User: The target is a DUF5071 domain-containing protein from Lysinibacillus telephonicus: MKYILRKQFEEKHMIEAEKILNHLTLTSDNAEPHLLQLFQLLKDGKISLTNQIAEVMLRFPTEITPFLFDVFGNLEESVDLKAACLQLLVPNVPFFVKIALEDELQRIANNPTEEEKGINLDKKAHEVLNGFI

The starting binder is an antibody Fv: VH: DVQLQESGPSLVKPSQTLSLTCSVTGDSISSGLWSWIRKFPGNRLEYMGYVKNDRKPHYNPSLKSRISITRDTSKNQYYLDLNSVTTEDTATYYCANPPLEYWGQGTLVTVSA VL: DIVLTQSPATLSVTPGNSVSLSCRASQSINVNLHWYQQKSHESPRLLIKFAAQSVSGIPSRFSGSGSGTDFTLSINSVETEDFGMYFCQQMLTPPFTFGGGTKLEIK

The predicted pose of the binder on its target:
């Protein structure tokens, strides 16, 4: 019962995300409200940040900048979301966004929480920081 | 509104150090990223480097450590020093801040004996 | 370093006609490309940011497109004040290199 209801809940959110991605692929008009819905689904853990989602998001660097600041400015944020952002978004955002995130990436690399260390987020942050040079 | 203004000599002899000042009004240089760019005769632009906060400056490798970019937050100024200049360093020098939306008016520096 | 190759080097156009200027990057820069105009005796002016985003105060006849390695600046119905130099620049990775420029001149 609970597994079936959870499966239907996950499918609903994936359908919602697909509609958002289709809109953003077809046009840049009125992109911000759709991006905000997508960001909320990601932050609530209702969908995962995939390569397909990241590819679309990277077309909107101005709009994803506050999202990244919110993710990395929140110590309580999901470490899985932080890891996906480090892998799929941060290397390809404008350099000024990278520089603005640098202090938090340095903290993760050098002084990780136990949860962050448990998924090697410190090593991933080191790799990203080495690419800033 | 942010305004940048270059100042310094317009003529420098070969082997000397070229020294320029960028005076900034309308924003504090204690935060942000502050750049030097030059334009050669023939319209080629070269990004020279930047300074950011108290962090180590970043320089274009093509300048082979001849370059130094420093700042004085109390004067709201940042500086370019280019050592051992040759006639090939003759250019118009600009200061700018990211995303390179604000540029100084530029100052022509001629390197000639 | 990321090399930006602009073409053509010179573009002659009659006012009223439309033109496209090309910038090609030596490796993918996603949308981290900016376009500048520089007229004689003036500082560069930012026209287009992030490949396709408009800049406040820039006429709507200027537009940009592209991502990855191939980028285009389009000028719809060129006006006499548009003649001058056009540069692309990447700001994904230092050094923030510029293209060699395209000169837009009256035919």
């Amino acid at each position: 019962m609970k597994y079936i209801l959870r499966k239907q809940f996950e499918e609903k959110h994936m359908i919602e995300a697909e509609k958002i991605l289709n809109h953003l692929t077809l046009t840049s008009d009125n992109a911000e409200p759709h991006l905000l819905q997508l960001f909320q689904l990601l932050k609530d853990g209702k969908i995962s940040l995939t390569n397909q989602i990241a590819e679309v998001m990277l077309r909107f660097p101005t709009e994803i900048t506050p999202f990244l600041f919110d993710v990395f400015g929140n110590l309580e944020e999901s470490v899985d979301l932080k890891a996906a952002c480090l892998q799929l978004l941060v290397p390809n955002v404008p350099f000024f966004v990278k520089i603005a995130l640098e202090d938090e990436l340095q903290r993760i690399a050098n002084n990780p929480t136990e949860e962050e260390k448990g998924i090697n987020l410190d090593k991933k942050a080191h790799e990203v920081l080495n690419g800033f040079i | 509104d942010v305004q940048l203004q270059e100042s310094g000599p317009s003529l420098v002899k070969p082997s000397q150090t070229l020294s320029l000042t960028c005076s900034v009004t309308g924003d504090s240089i204690s935060s942000g990223l502050w750049s030097w760019i030059r334009k050669f005769p023939g319209n080629r632009l070269e990004y020279m480097g930047y300074v950011k906060n108290d962090r180590k400056p970043h320089y274009n490798p093509s300048l082979k450590s001849r370059i130094s970019i420093t700042r004085d937050t109390s004067k709201n100024q940042y500086y370019l020093d280019l050592n051992s200049v040759t006639t090939e360093d003759t250019a118009t020098y600009y200061c700018a801040n990211p995303p390179l939306e604000y540029w100084g008016q530029g100052t022509l520096v001629t390197v000639s004996a | 370093d990321i090399v930006l190759t602009q073409s053509p080097a010179t573009l002659s156009v009659t006012p009223g006609n439309s033109v496209s200027l090309s910038c090609r990057a030596s490796q993918s820069i996603n949308v981290n490309l900016h376009w500048y105009q520089q007229k004689s005796h003036e500082s560069p002016r930012l026209l287009i940011k992030f490949a396709a985003q408009s800049v406040s105060g820039i006429p709507s006849r200027f537009s940009g497109s592209g991502s990855g390695t191939d980028f285009t600046l389009s000028i719809n119905s060129v006006e006499t004040e548009d003649f001058g130099m056009y540069f692309c620049q990447q700001m994904l990775t230092p050094p923030f290199t510029f293209g060699g420029g395209t000169k837009l001149e009256i035919k």

Where do they meet?

Advisor: The site covers target L58 to E63 and P91 to D103, mostly helix plus a loop from P91 to P94. Target F95 and F96 pack against both antibody chains, while the light chain meets P61 and N92 and the heavy chain reaches I99, E102 and D103. Numbering is sequential along each chain. All structures and binding changes here come from a model's prediction of each variant's interface, not from measurement.

User: The first trial edits heavy-chain L to V at position 33 and light-chain L to P at position 92. What happens?

Advisor: Heavy-chain L33 packs against target F95 and F96. Light-chain L92 rests on target N92, and its backbone hydrogen-bonds to K98. Predicted binding is far weaker, with no reliable pose. Valine has less reach and proline constrains the backbone, so either could be responsible.

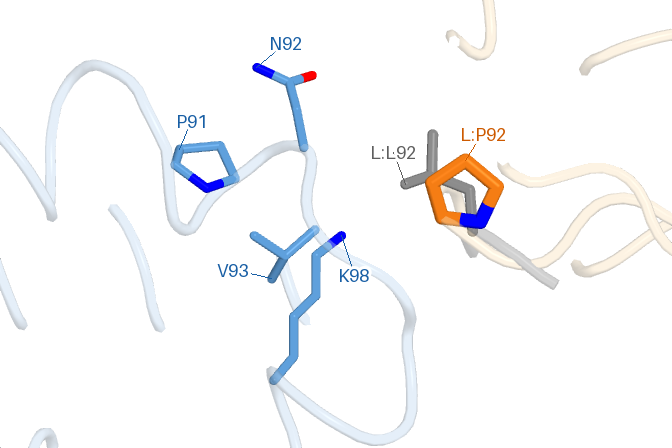
Light-chain L to P at position 92 near target N92 and K98, with the old side chain gray, the new one orange and target residues blue. These views use one predicted model apiece and draw its polar contacts as dashes; only those that persist from model to model count as bonds in the text.

User: What about light-chain N to L at position 32 and F to M at position 50?

Advisor: Light-chain N32 hydrogen-bonds to the backbone of target N92, and light-chain F50 covers target P61 and P94. The predicted effect is strongly negative, and the placement becomes uncertain. Leucine cannot make that bond, and methionine lacks a flat face for the prolines.

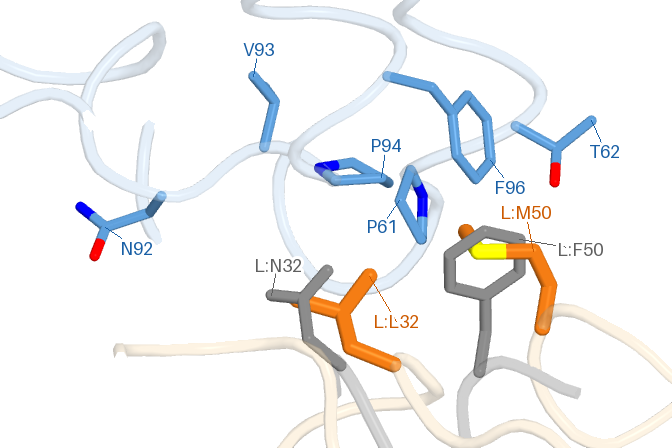
Light-chain N to L at position 32 and F to M at position 50, with target P61, N92 and P94.

User: And heavy-chain R to H at position 55, with light-chain F to Y at position 96?

Advisor: The arginine forms salt bridges with target E102 and D103, and the phenylalanine contacts target F95. This variant is predicted to bind much worse and has no dependable pose. Losing a positive charge or burying a hydroxyl might each be costly.

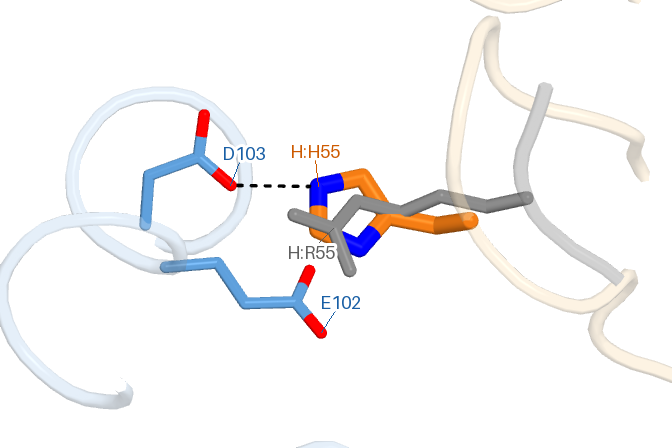
Heavy-chain R to H at position 55, with target E102 and D103.

User: How do light-chain L to Y at position 92 and T to D at position 93 fare?

Advisor: The leucine contacts target N92 and K98, while the threonine only grazes K98. The pair is computed to be highly unfavorable. Without a trustworthy pose, crowding by tyrosine is only a guess.

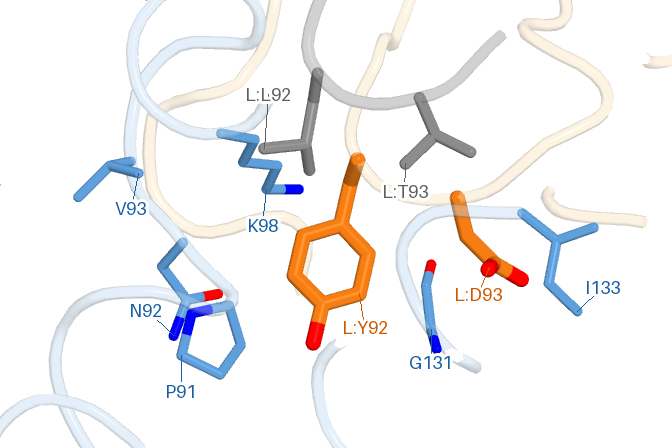
Light-chain L to Y at position 92 and T to D at position 93, with target N92 and K98.

User: Take heavy-chain Y to Q at position 50 and light-chain N to K at position 32.

Advisor: The tyrosine lies against target F95, and the asparagine bonds to the backbone of target N92. Predicted binding is much weaker, with no settled pose. Glutamine gives up ring packing, and lysine may be too long for that hydrogen bond.

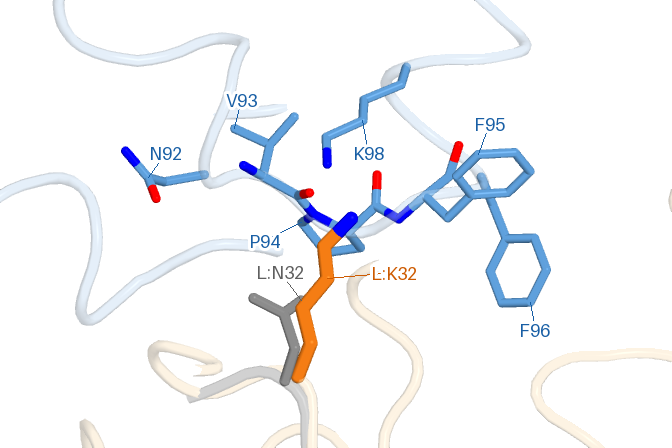
Light-chain N to K at position 32, laid onto the earlier design's pose near target N92 and P94.

User: What does heavy-chain K to F at position 52 do?

Advisor: The lysine packs against target I99. The predicted effect is positive, making this the incumbent. Phenylalanine keeps that contact and probably suits the nonpolar isoleucine better than a charged side chain does. The gain comes despite heavy-chain L33 leaving target F96 and light-chain Q53 losing its hydrogen bond to target T62.

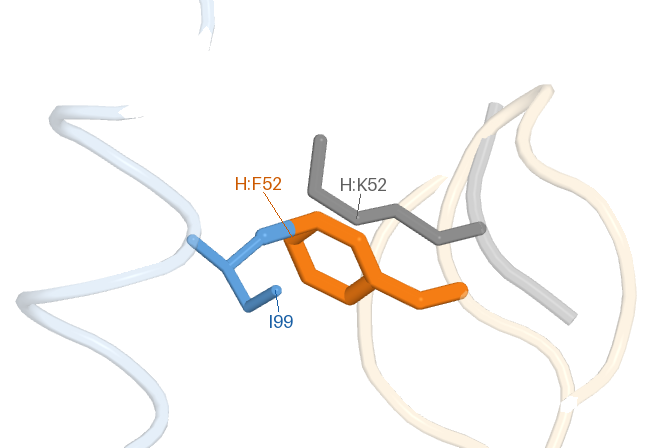
Heavy-chain K to F at position 52, with target I99.

User: What about light-chain V to L at position 31 and M to L at position 91?

Advisor: In the incumbent, the valine contacts target R59 and P61, and the methionine just brushes F95. The variant is predicted to bind better, so both edits carry forward. Light-chain L31 keeps the R59 contact, and light-chain L91 makes a backbone-to-backbone hydrogen bond with F95. Light-chain N32 adds packing on target P94 and light-chain Q53 bonds to the R59 backbone, though heavy-chain L33 leaves F95. The light chain may seat more closely, but neither edit can be credited alone.

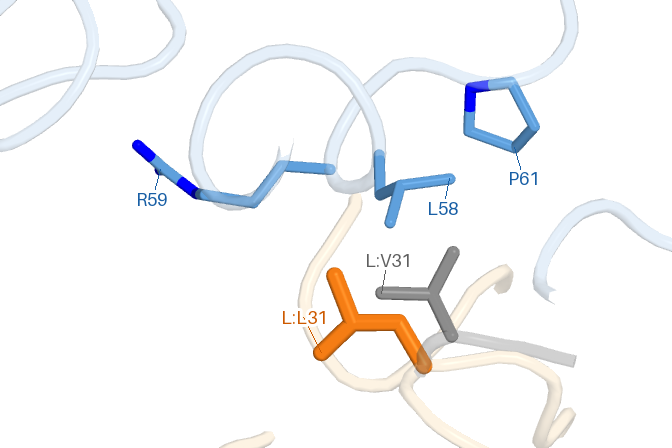
Light-chain V to L at position 31, with target L58, R59 and P61.

User: And heavy-chain L to I at position 33, with light-chain F to W at position 50?

Advisor: The leucine now skims target F96 and I99, while the phenylalanine covers target P61, P94 and F96. The result is computed to be very unfavorable. Isoleucine packs on I99 and tryptophan keeps all three partners, but light-chain N32 loses its packing on target P94, as heavy-chain R55 does on E102. The larger ring may displace its neighbors, although these small shifts hardly explain so large a drop.

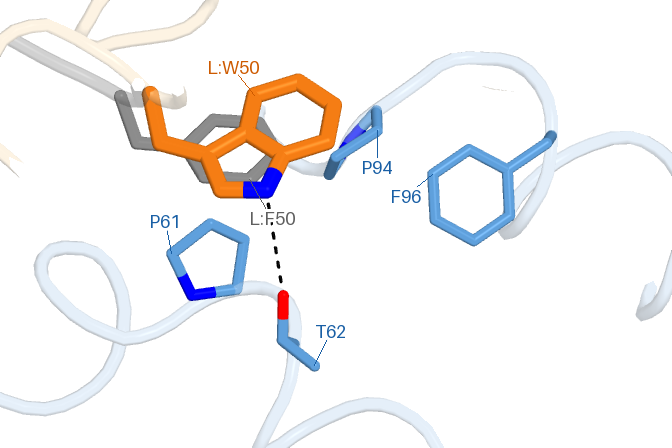
Light-chain F to W at position 50, with target P61, P94 and F96.

User: How about heavy-chain F to Y at position 52 and light-chain N to G at position 30?

Advisor: These residues rest on target I99 and N92, respectively. Predicted binding is weaker. Tyrosine still meets I99, whereas glycine makes no lasting contact. Lost packing on target N92 is a plausible cause, though the added hydroxyl may contribute.

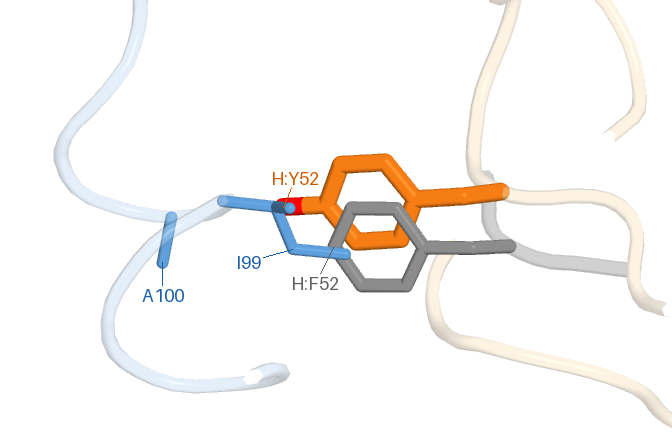
Heavy-chain F to Y at position 52, with target I99 and A100.

User: Consider heavy-chain P to I at position 57 and P to D at position 99.

Advisor: Heavy-chain P57 has no consistent target contact, and heavy-chain P99 packs against target F96. The pair is computed to be favorable and joins the incumbent. Isoleucine stays off the target, and aspartate keeps the F96 contact. Heavy-chain Y50 and K56 now reach target I99, and that lysine takes over the salt bridge to target E102 from heavy-chain R55. Removing the prolines may let the loops resettle, but their separate effects are unknown.

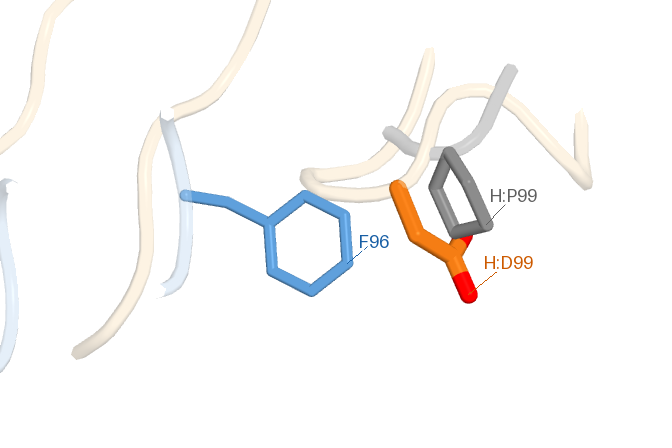
Heavy-chain P to D at position 99, with target F96.

User: What comes of light-chain L to N at position 92 and F to Y at position 96?

Advisor: The leucine sits against target N92, the phenylalanine against target F95. The predicted effect is heavily negative. Tyrosine retains F95, but asparagine only grazes target V93, F95 and K98, suggesting that the lost leucine packing matters.

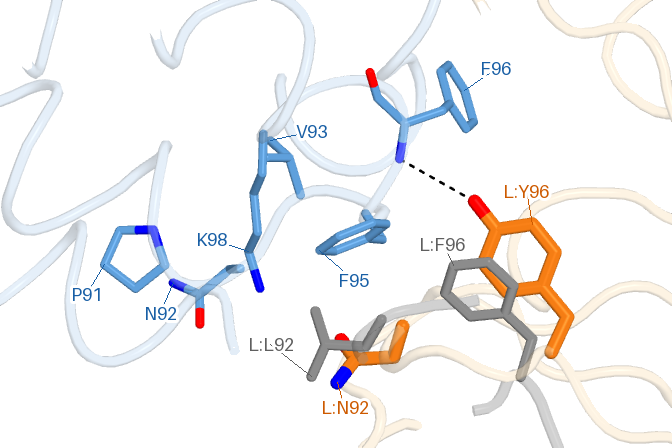
Light-chain L to N at position 92 and F to Y at position 96, with target N92, F95 and K98.

User: And light-chain L to R at position 92 alone?

Advisor: The leucine's partner is target N92. This variant is predicted to bind far worse. Arginine merely brushes target F95. Light-chain N30 loses target N92, light-chain L31 loses L58, and heavy-chain D99 loses F96, despite new heavy-chain contacts with I99. Since this edit stands alone, it suggests that the leucine helps seat the wider interface.

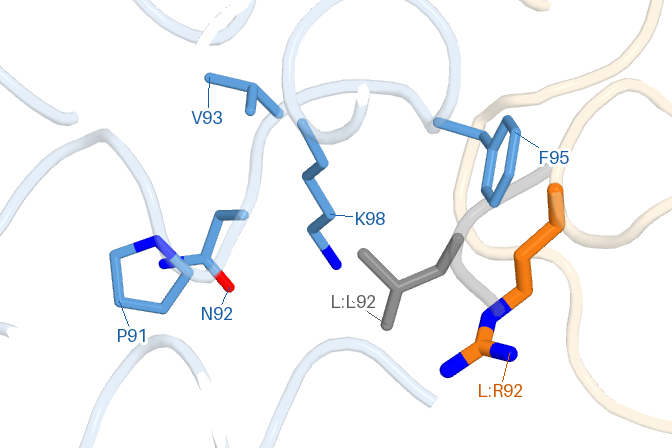
Light-chain L to R at position 92, with target N92, F95 and K98.

User: What about heavy-chain F to I at position 52 and light-chain N to F at position 32?

Advisor: The phenylalanine covers target I99. The asparagine bonds to the target N92 backbone and packs on P94. Predicted binding is far weaker, and no convincing pose emerges. As with leucine and lysine at light-chain position 32, losing the small amide may be the problem, though each comes with a second edit.

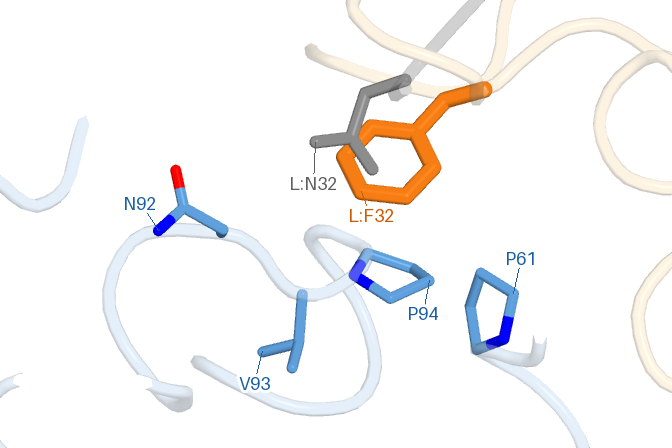
Light-chain N to F at position 32, with target P61, N92 and P94.

User: And heavy-chain Y to H at position 50, with light-chain F to M at position 96?

Advisor: Both rings contact target F95, and the tyrosine also reaches I99. Predicted binding is essentially unchanged, so the incumbent stays. Both replacements keep F95, which may explain the tolerance, though histidine loses I99. The salt bridge to target D103 passes from heavy-chain K56 to R55.

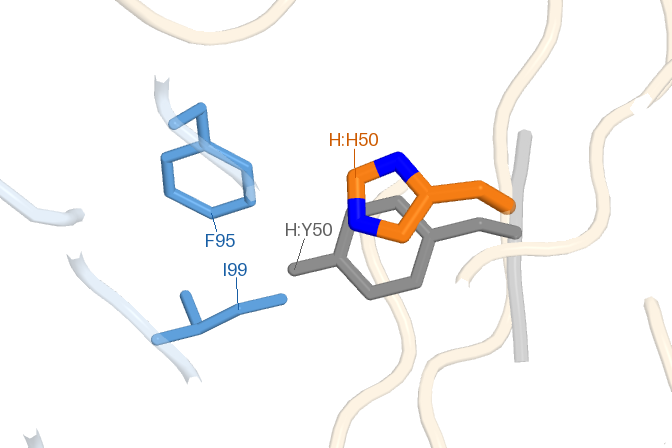
Heavy-chain Y to H at position 50, with target F95 and I99.

User: How do heavy-chain P to D at position 98 and light-chain L to V at position 92 fare?

Advisor: The proline lightly touches target F96, and the leucine packs on target N92. The pair is computed to be strongly unfavorable. Aspartate still skims F96, while valine only grazes F95. Light-chain N30 and N32 lose their packing and hydrogen bond, respectively, to target N92. Valine may be too short, although the new charge could also hurt.

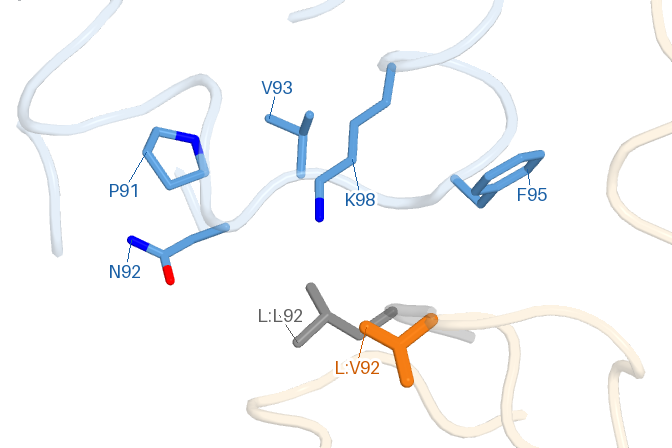
Light-chain L to V at position 92, with target N92, F95 and K98.

User: Which design is best overall, and what does this target want?

Advisor: The best carries heavy-chain F52, I57 and D99 with light-chain L31 and L91. It is predicted to bind far better than the start, with a confidently modelled interface: VH: DVQLQESGPSLVKPSQTLSLTCSVTGDSISSGLWSWIRKFPGNRLEYMGYVFNDRKIHYNPSLKSRISITRDTSKNQYYLDLNSVTTEDTATYYCANPDLEYWGQGTLVTVSA VL: DIVLTQSPATLSVTPGNSVSLSCRASQSINLNLHWYQQKSHESPRLLIKFAAQSVSGIPSRFSGSGSGTDFTLSINSVETEDFGMYFCQQLLTPPFTFGGGTKLEIK

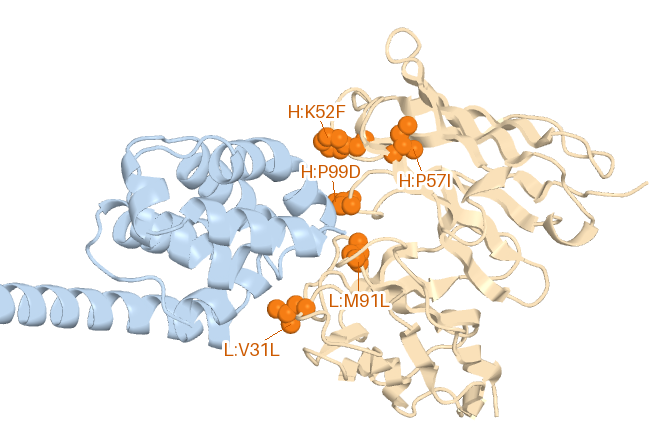
The whole final complex, with the target pale blue, the binder pale orange and side chains that differ from the start as orange spheres.

Advisor: The predictions favor nonpolar and aromatic cover for target F95, F96 and I99, from heavy-chain L33, Y50 and F52 and light-chain P94 and F96. Heavy-chain H50 with light-chain M96 is tolerated. Light-chain F50 suits target P61 and P94, light-chain L31 meets L58 and R59, and a positive side chain such as heavy-chain K56 pairs with E102 and D103.

Around target N92, they favor keeping light-chain N30, the hydrogen-bonding N32 and especially L92, where every replacement tried accompanies much weaker predicted binding. Arginine there is the clearest thing to avoid. Tyrosine at light-chain position 96, and methionine or tryptophan at light-chain position 50, also look risky, though that evidence comes only from paired edits.